The target was an XRE family transcriptional regulator from Ammonifex degensii.

Target sequence: MKLTRLKLLRLRRGLTCAEVARKLGYQRTYLSAIENGSVRAGEALRKTLAHFFACGEHELFDESGYARPE

Starting minibinder sequence: SKRRKRLKRLIKKDEKAINIVKEKYKDNKEIVNQLEDYLQLLKKIFKLGEYDLLEKLMKKNAVASSFENDDGSFNEKAIKDFLEKLKSQ

In silico complex, binder last:
């Protein structure tokens, strides 16, 4: 999956995936898989990302915890 | 619009450069997929009308301006640097 709402928000902020992962304490490859919609995000990560980007969890993730496509 | 036309032309230049490199690395699925994913990202951002973001991304990666030397040979360092940047993005 190429472009998700999460990835677009990150790109708009001028942040690399590596920078966000470092700031939030996650591995870059894990965060990349989450943001591309390849891996389910757990509740803690969903809340952390929603807080970081100042938006609702449901704006970023579907009911199953996968990143919503743009 | 003048901006939209210019950006469409710049994407075509990047696409041309990317297709040449895809042929060089055609036996490496990871590299080919990375290059195609980048091109599709540019096209999606263009369709969304995110022109400021598109310009920033294209300027940062400098594909059309850096992959090919004036004589038509590959700038392998620039291609290598770009592929490394893609892994961090």
């Amino acid at each position: 999956m190429k472009l998700t709402r999460l990835k677009l928000l990150r790109l708009r902020r001028g942040l690399t995936c590596a920078e966000v992962a470092r700031k939030l304490g996650y591995q870059r490859t894990y965060l990349s898989a989450i943001e591309n919609g390849s891996v389910r995000a757990g509740e803690a990560l969903r809340k952390t990302l929603a807080h970081f980007f100042a938006c609702g969890e449901h704006e970023l993730f579907d009911e199953s915890g996968y990143a919503r496509p743009e | 619009s003048k901006r939209r036309k210019r950006l469409k032309r710049l994407i075509k230049k990047d696409e041309k450069a990317i297709n040449i490199v895809k042929e060089k690395y055609k036996d490496n699925k990871e590299i080919v997929n990375q290059l195609e994913d980048y091109l599709q990202l540019l096209k999606k951002i263009f369709k969304l009308g995110e022109y400021d973001l598109l310009e920033k991304l294209m300027k940062k990666n400098a594909v059309a301006s850096s992959f090919e030397n004036d004589d038509g040979s590959f700038n392998e360092k620039a291609i290598k640097d770009f592929l490394e940047k893609l892994k961090s993005q």

All structures and binding outcomes described here were predicted by computation rather than measured.

## Round 1

With the change of binder glutamate 84 to lysine, the predicted interaction was essentially undisturbed. This reversed a charge in helix 4, but neither the variant nor the starting design could be placed reliably on the target, so no contacts could be assigned. The starting design remained the reference, the best design so far and the basis for the next change.

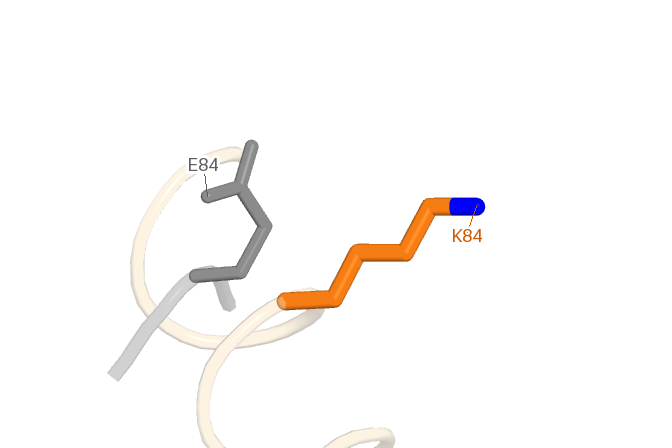
Glutamate 84 to lysine, with the old side chain in gray and the new in orange; target residues, blue in these close-ups, are too distant to appear here. Only one of the repeated predictions is pictured each time, with dashes for its possible hydrogen bonds; only those that persist from model to model count as bonds in the text.

## Round 2

The variant with binder leucine 48 changed to phenylalanine showed a loss in predicted affinity. A bulkier aromatic ring in helix 2 may have been harder to accommodate, although the binding geometry was uncertain before and after. The reference kept Leu48.

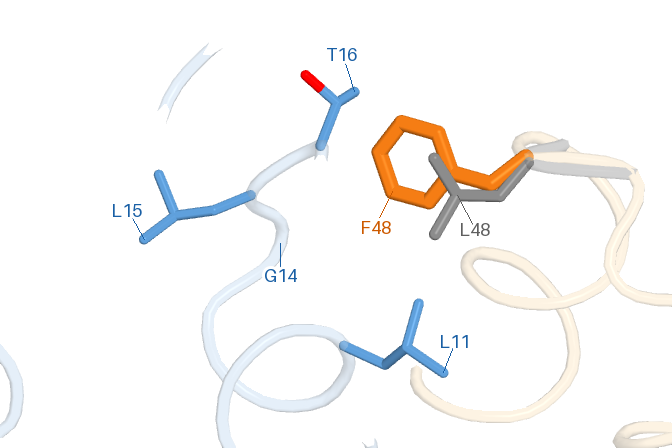
Leucine 48 to phenylalanine, with the old binder superimposed on the new pose, near target Leu11, Gly14, Leu15 and Thr16.

## Round 3

Changing binder glutamine 89 to glutamate left predicted binding about the same. The change added a negative charge to the last residue of the chain without producing a dependable pose, and it was not retained.

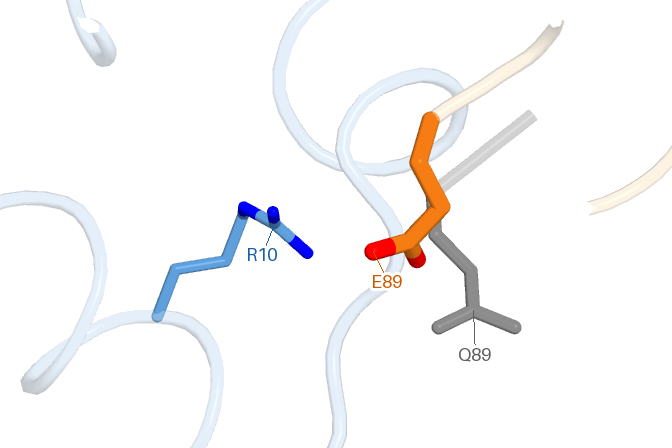
Glutamine 89 to glutamate, shown with target Arg10.

## Round 4

After binder aspartate 37 was changed to glutamate, the modelled interaction was much as before. This helix 2 side chain kept its charge and grew by a methylene group. The placement of the binder remained unresolved, and the reference stood.

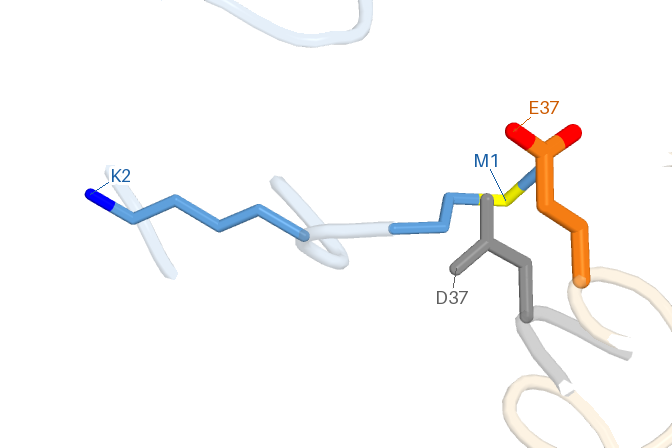
Aspartate 37 to glutamate, shown with target Met1 and Lys2.

## Round 5

The variant with binder leucine 53 changed to isoleucine had no appreciable change in computed affinity. The two side chains are equal in size and differ in where they branch. Without a reliable pose, their fit at this helix 3 position could not be compared, and Leu53 stayed.

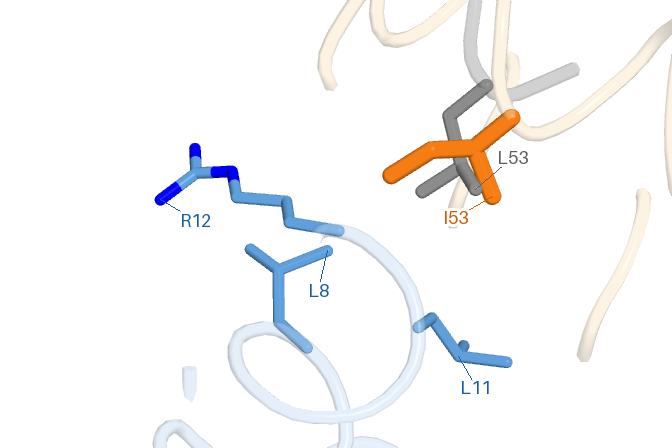
Leucine 53 to isoleucine, shown with target Leu8, Leu11 and Arg12.

## Round 6

Changing binder lysine 87 to alanine resulted in nearly unaltered predicted binding. Removing the long, positively charged side chain from helix 4 did not settle the binder on the target, and the change was set aside.

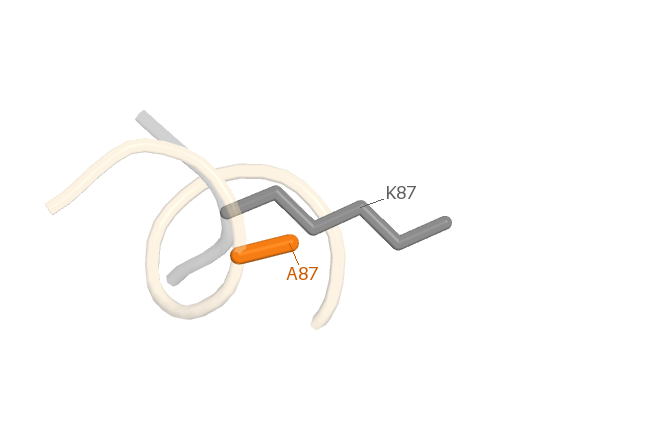
Lysine 87 to alanine, with no target residue near enough to be drawn.

## Round 7

With binder lysine 60 changed to tyrosine, the predicted interaction was undermined. A flexible, charged side chain in helix 3 gave way to an aromatic one, but there were no trustworthy contacts to explain the loss. The reference kept Lys60.

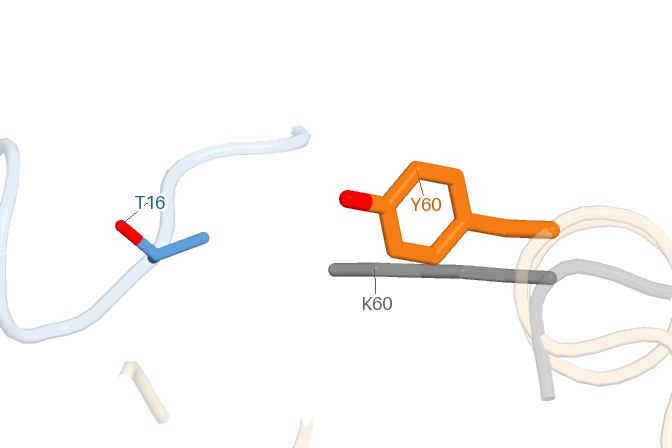
Lysine 60 to tyrosine, shown with target Thr16.

## Round 8

The variant with binder glutamate 36 changed to glutamine matched the reference closely in predicted affinity. The amide removed a negative charge from helix 2 while preserving the side chain's shape. The pose was still uncertain, and Glu36 was kept.

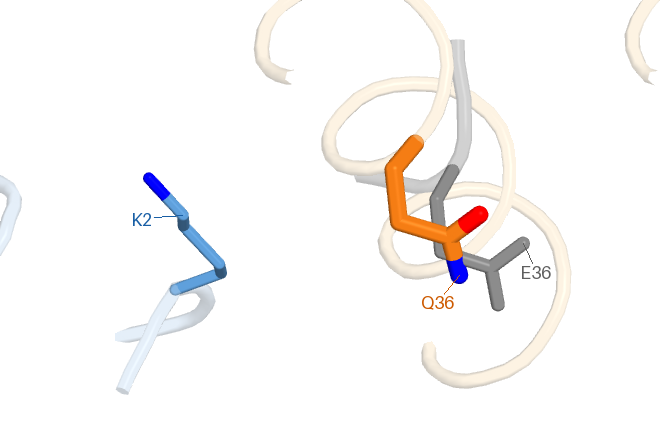
Glutamate 36 to glutamine, shown with target Lys2.

## Round 9

Changing binder glutamine 40 to serine left computed binding roughly unaltered. The shorter polar side chain in helix 2 brought no well-defined arrangement with the target, and the change was not carried forward.

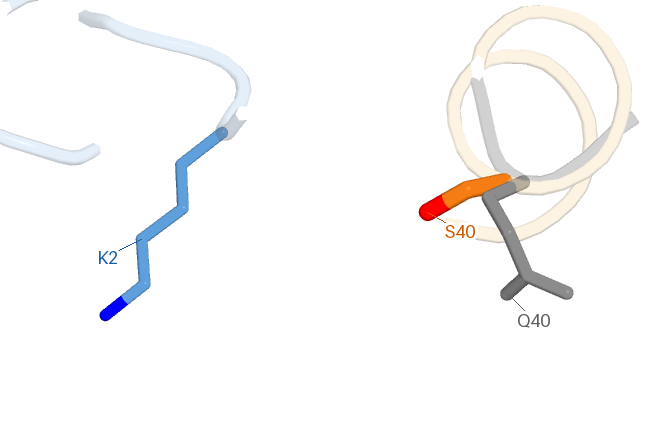
Glutamine 40 to serine, shown with target Lys2.

## Round 10

When binder leucine 53 was changed to lysine, the modelled interaction was weakened. Since isoleucine had been tolerated in round 5, the loss may have come from putting a charge in place of a hydrophobic side chain. No reliable pose was available to support this, and Leu53 was retained.

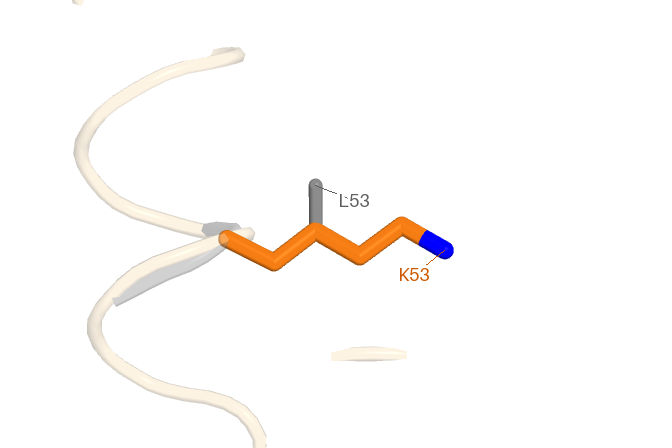
Leucine 53 to lysine, with the old binder superimposed on the new pose and no target residue within drawing range.

## Round 11

The variant with binder serine 88 changed to glutamate showed a gain in predicted affinity. Contacts could now be assigned: Glu88, at the end of helix 4, formed a main-chain hydrogen bond with the main chain of target Ala18. That bond did not involve the side chain, so it did not itself explain the preference. Glutamate favors helices more than serine does and may have positioned the backbone better, or its charge may have suited this arginine-rich target. The variant became the reference.

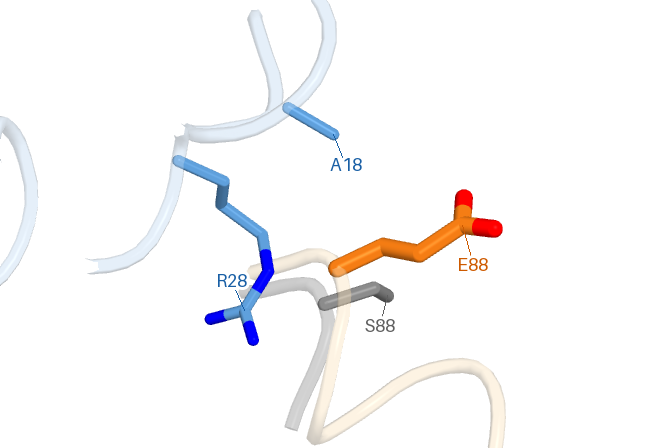
Serine 88 to glutamate, shown with target Ala18 and Arg28.

## Round 12

Changing binder glutamate 50 to aspartate produced much tighter predicted binding. In the loop between helices 2 and 3, either acid formed a salt bridge with target Arg12. The difference appeared nearby, where binder Leu48 now packed against target Leu8 and binder Leu53 against target Arg12. The shorter side chain may have preserved the charge pairing while letting the neighboring leucines approach the target helix. Asp50 joined Glu88 in the reference.

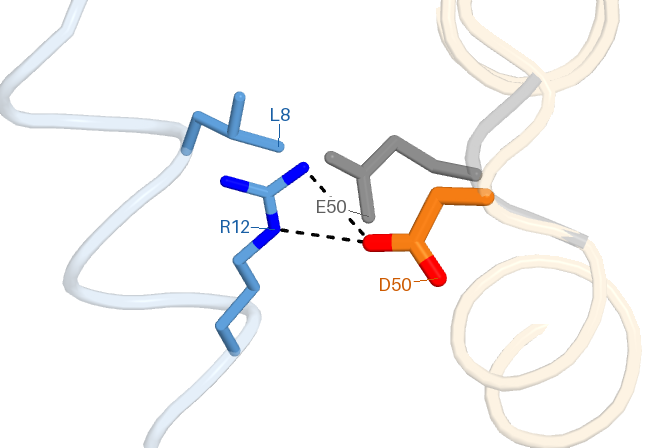
Glutamate 50 to aspartate, shown with target Leu8 and Arg12.

## Round 13

With binder glutamate 88 changed back to serine, the predicted interaction was severely undermined. In the reference, the backbone of Glu88 was hydrogen bonded to the backbone of target Cys17 and Ala18. Ser88 lost this pairing and only grazed target Arg28, and a new contact between binder Leu41 and target Leu3 did not compensate. The reversal showed that the predicted benefit of Asp50 had not made Glu88 dispensable, and it suggested that the side chain helped hold the backbone in place. Glu88 was kept.

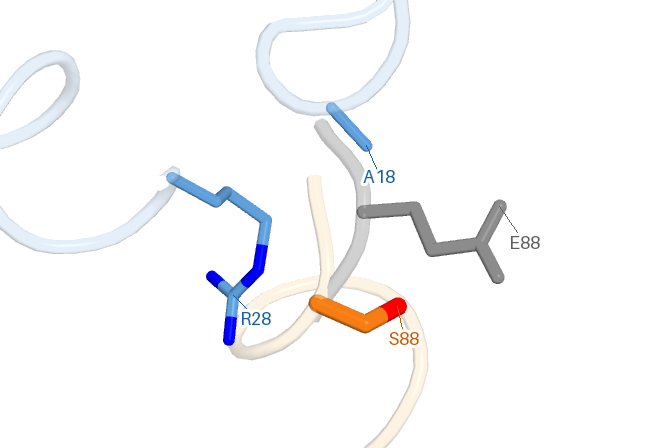
Glutamate 88 to serine, shown with target Ala18 and Arg28.

## Round 14

The variant with binder lysine 44 changed to glutamine gained predicted affinity. Lys44, in helix 2, had formed a hydrogen bond to the backbone of target Met1 and rested against target Leu3. Gln44 kept these contacts and also packed against target Lys2. One turn away, binder Gln40 began to pack against target Met1 and hydrogen bond to its backbone, while binder Asp37 lost contact with that residue. Binder Leu57 also came to lie against target Leu11.

A neutral amide plausibly suited this site because it could still bond to the backbone without bringing a positive charge close to target Lys2. Gln44 was added to the reference.

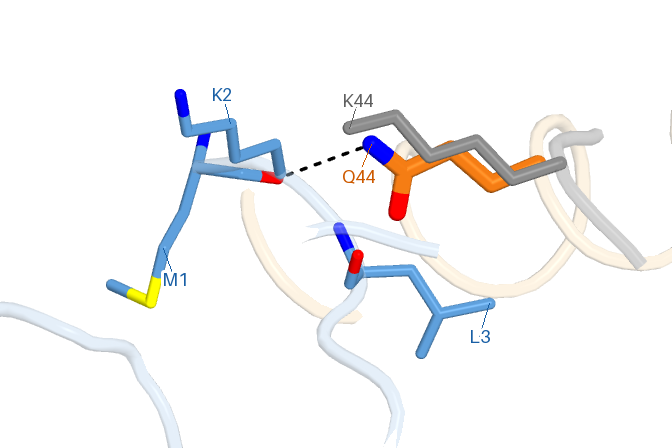
Lysine 44 to glutamine, shown with target Met1, Lys2 and Leu3.

## Round 15

Changing binder aspartate 50 to tryptophan led to far weaker predicted binding. The indole ring lay against target Leu8 and Arg12, but the salt bridge was gone. So was the packing of binder Leu48 on target Leu8, binder Leu53 on target Arg12 and binder Leu57 on target Leu11. The large ring appeared to displace the leucines, consistent with the preference for the shorter acid in round 12. The reference kept Asp50.

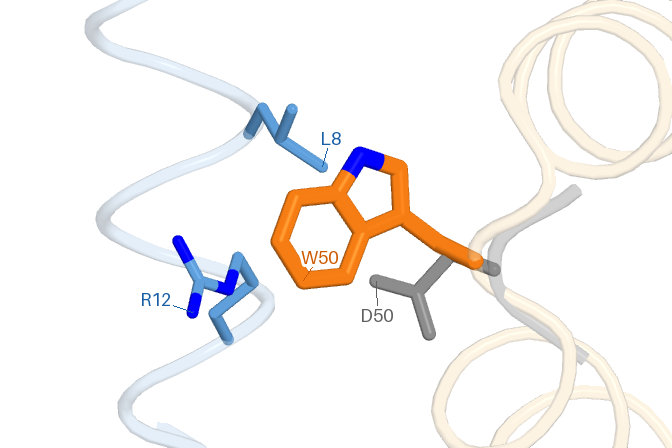
Aspartate 50 to tryptophan, shown with target Leu8 and Arg12.

## Round 16

After binder tyrosine 38 was changed to phenylalanine, the computed interaction was practically undisturbed. Neither ring made lasting contact with the target from this helix 2 position, which probably explained why removing the hydroxyl group mattered so little. The change was not adopted.

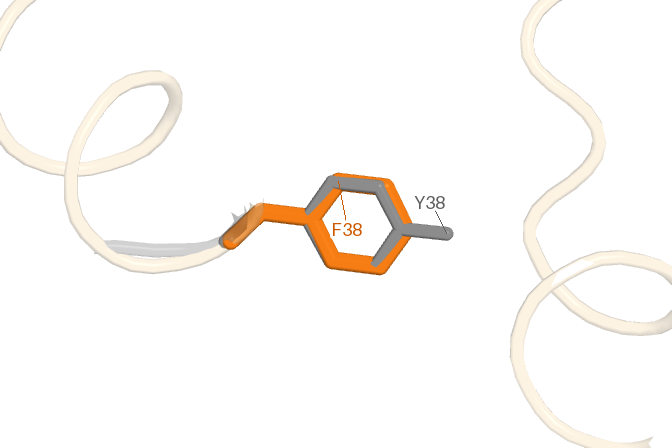
Tyrosine 38 to phenylalanine, with no target residue close enough to be shown.

## Round 17

The variant with binder leucine 53 changed to isoleucine, now made on the updated reference, showed a large loss in predicted affinity. Leu53 had packed against target Leu11 and Arg12, whereas Ile53 reached only Arg12. Binder Gln44 also lost its contact with target Leu3, and binder Leu48 with target Leu8.

Branching next to the backbone may have prevented isoleucine from filling the same space. The same change had been neutral in round 5, presumably because there was then no settled interface to disrupt. Leu53 was retained.

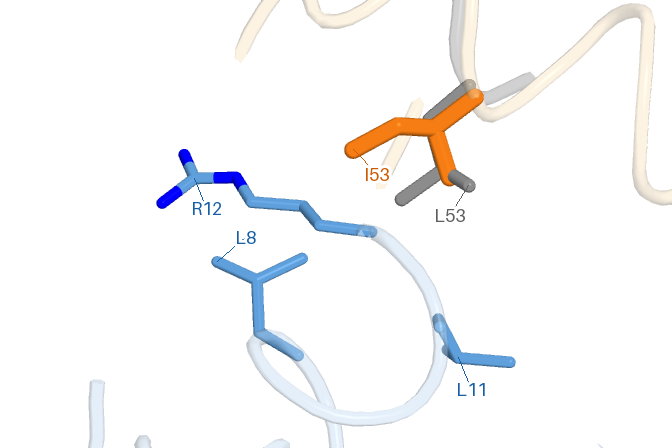
Leucine 53 to isoleucine, shown with target Leu8, Leu11 and Arg12.

## Round 18

Changing binder leucine 53 to phenylalanine gave much weaker predicted binding. Phe53 kept the contacts with target Leu11 and Arg12 and extended to target Leu8, while binder Leu41 gained contact with target Leu3. However, binder Leu48 separated from target Leu8, binder Leu57 separated from target Leu11, and binder Gln89 lost its main-chain hydrogen bond with target Cys17. Like tryptophan at position 50, the ring seemed to gain contacts at its neighbors' expense. The reference was unchanged.

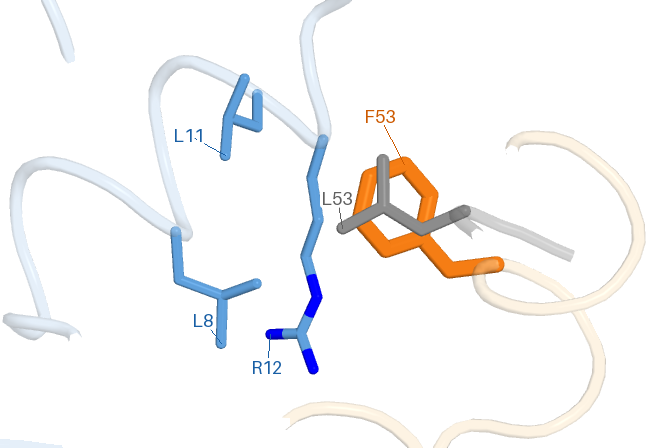
Leucine 53 to phenylalanine, shown with target Leu8, Leu11 and Arg12.

## Final design

The best design was the reference established in round 14, which combined serine 88 to glutamate, glutamate 50 to aspartate and lysine 44 to glutamine. It was predicted to bind far better than the starting design, and its interface was modelled with confidence.

Final minibinder sequence: SKRRKRLKRLIKKDEKAINIVKEKYKDNKEIVNQLEDYLQLLKQIFKLGDYDLLEKLMKKNAVASSFENDDGSFNEKAIKDFLEKLKEQ

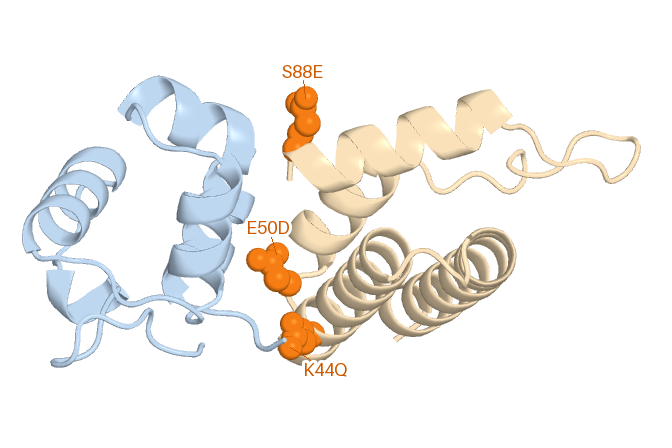
The final complex, with the target in pale blue, the binder in pale orange and the side chains that differ from the starting design as orange spheres.

## What the predictions favored

At the target helix bearing Lys7, Leu8, Leu11 and Arg12, the predictions favored closely fitted leucines beside a short acid. Binder Leu41 packed against target Lys7 and Leu11, Leu48 against target Leu8 and Glu70, Leu53 against target Leu11 and Arg12, and Leu57 against target Leu11. Binder Asp50 supplied the salt bridge to target Arg12. Positions 41 and 57 were never varied, so their roles rested on the modelled contacts alone.

At the start of the target chain, neutral hydrogen-bonding side chains were favored. Binder Gln40 and Gln44 bonded to the backbone of target Met1, with Gln44 also lying against target Lys2 and Leu3. Only position 44 was tested within a defined interface.

The binder's C-terminus engaged the target mainly through its own backbone. Binder Lys87 bonded to target Arg28, Glu88 to target Thr16, Cys17 and Ala18, and Gln89 to target Arg10 and Cys17. Glutamate, which also packed against target Ala18, was clearly preferred to serine at position 88.

The predictions argued against aromatic bulk at binder positions 48, 50 and 53, isoleucine or lysine at 53, the longer acid at 50, lysine at 44 and serine at 88. Tyrosine at 60 was also disfavored, although that result, like those for Phe48 and Lys53, came without a reliable pose. Overall, they favored side chains that made their own contacts while leaving room for the surrounding leucines to pack.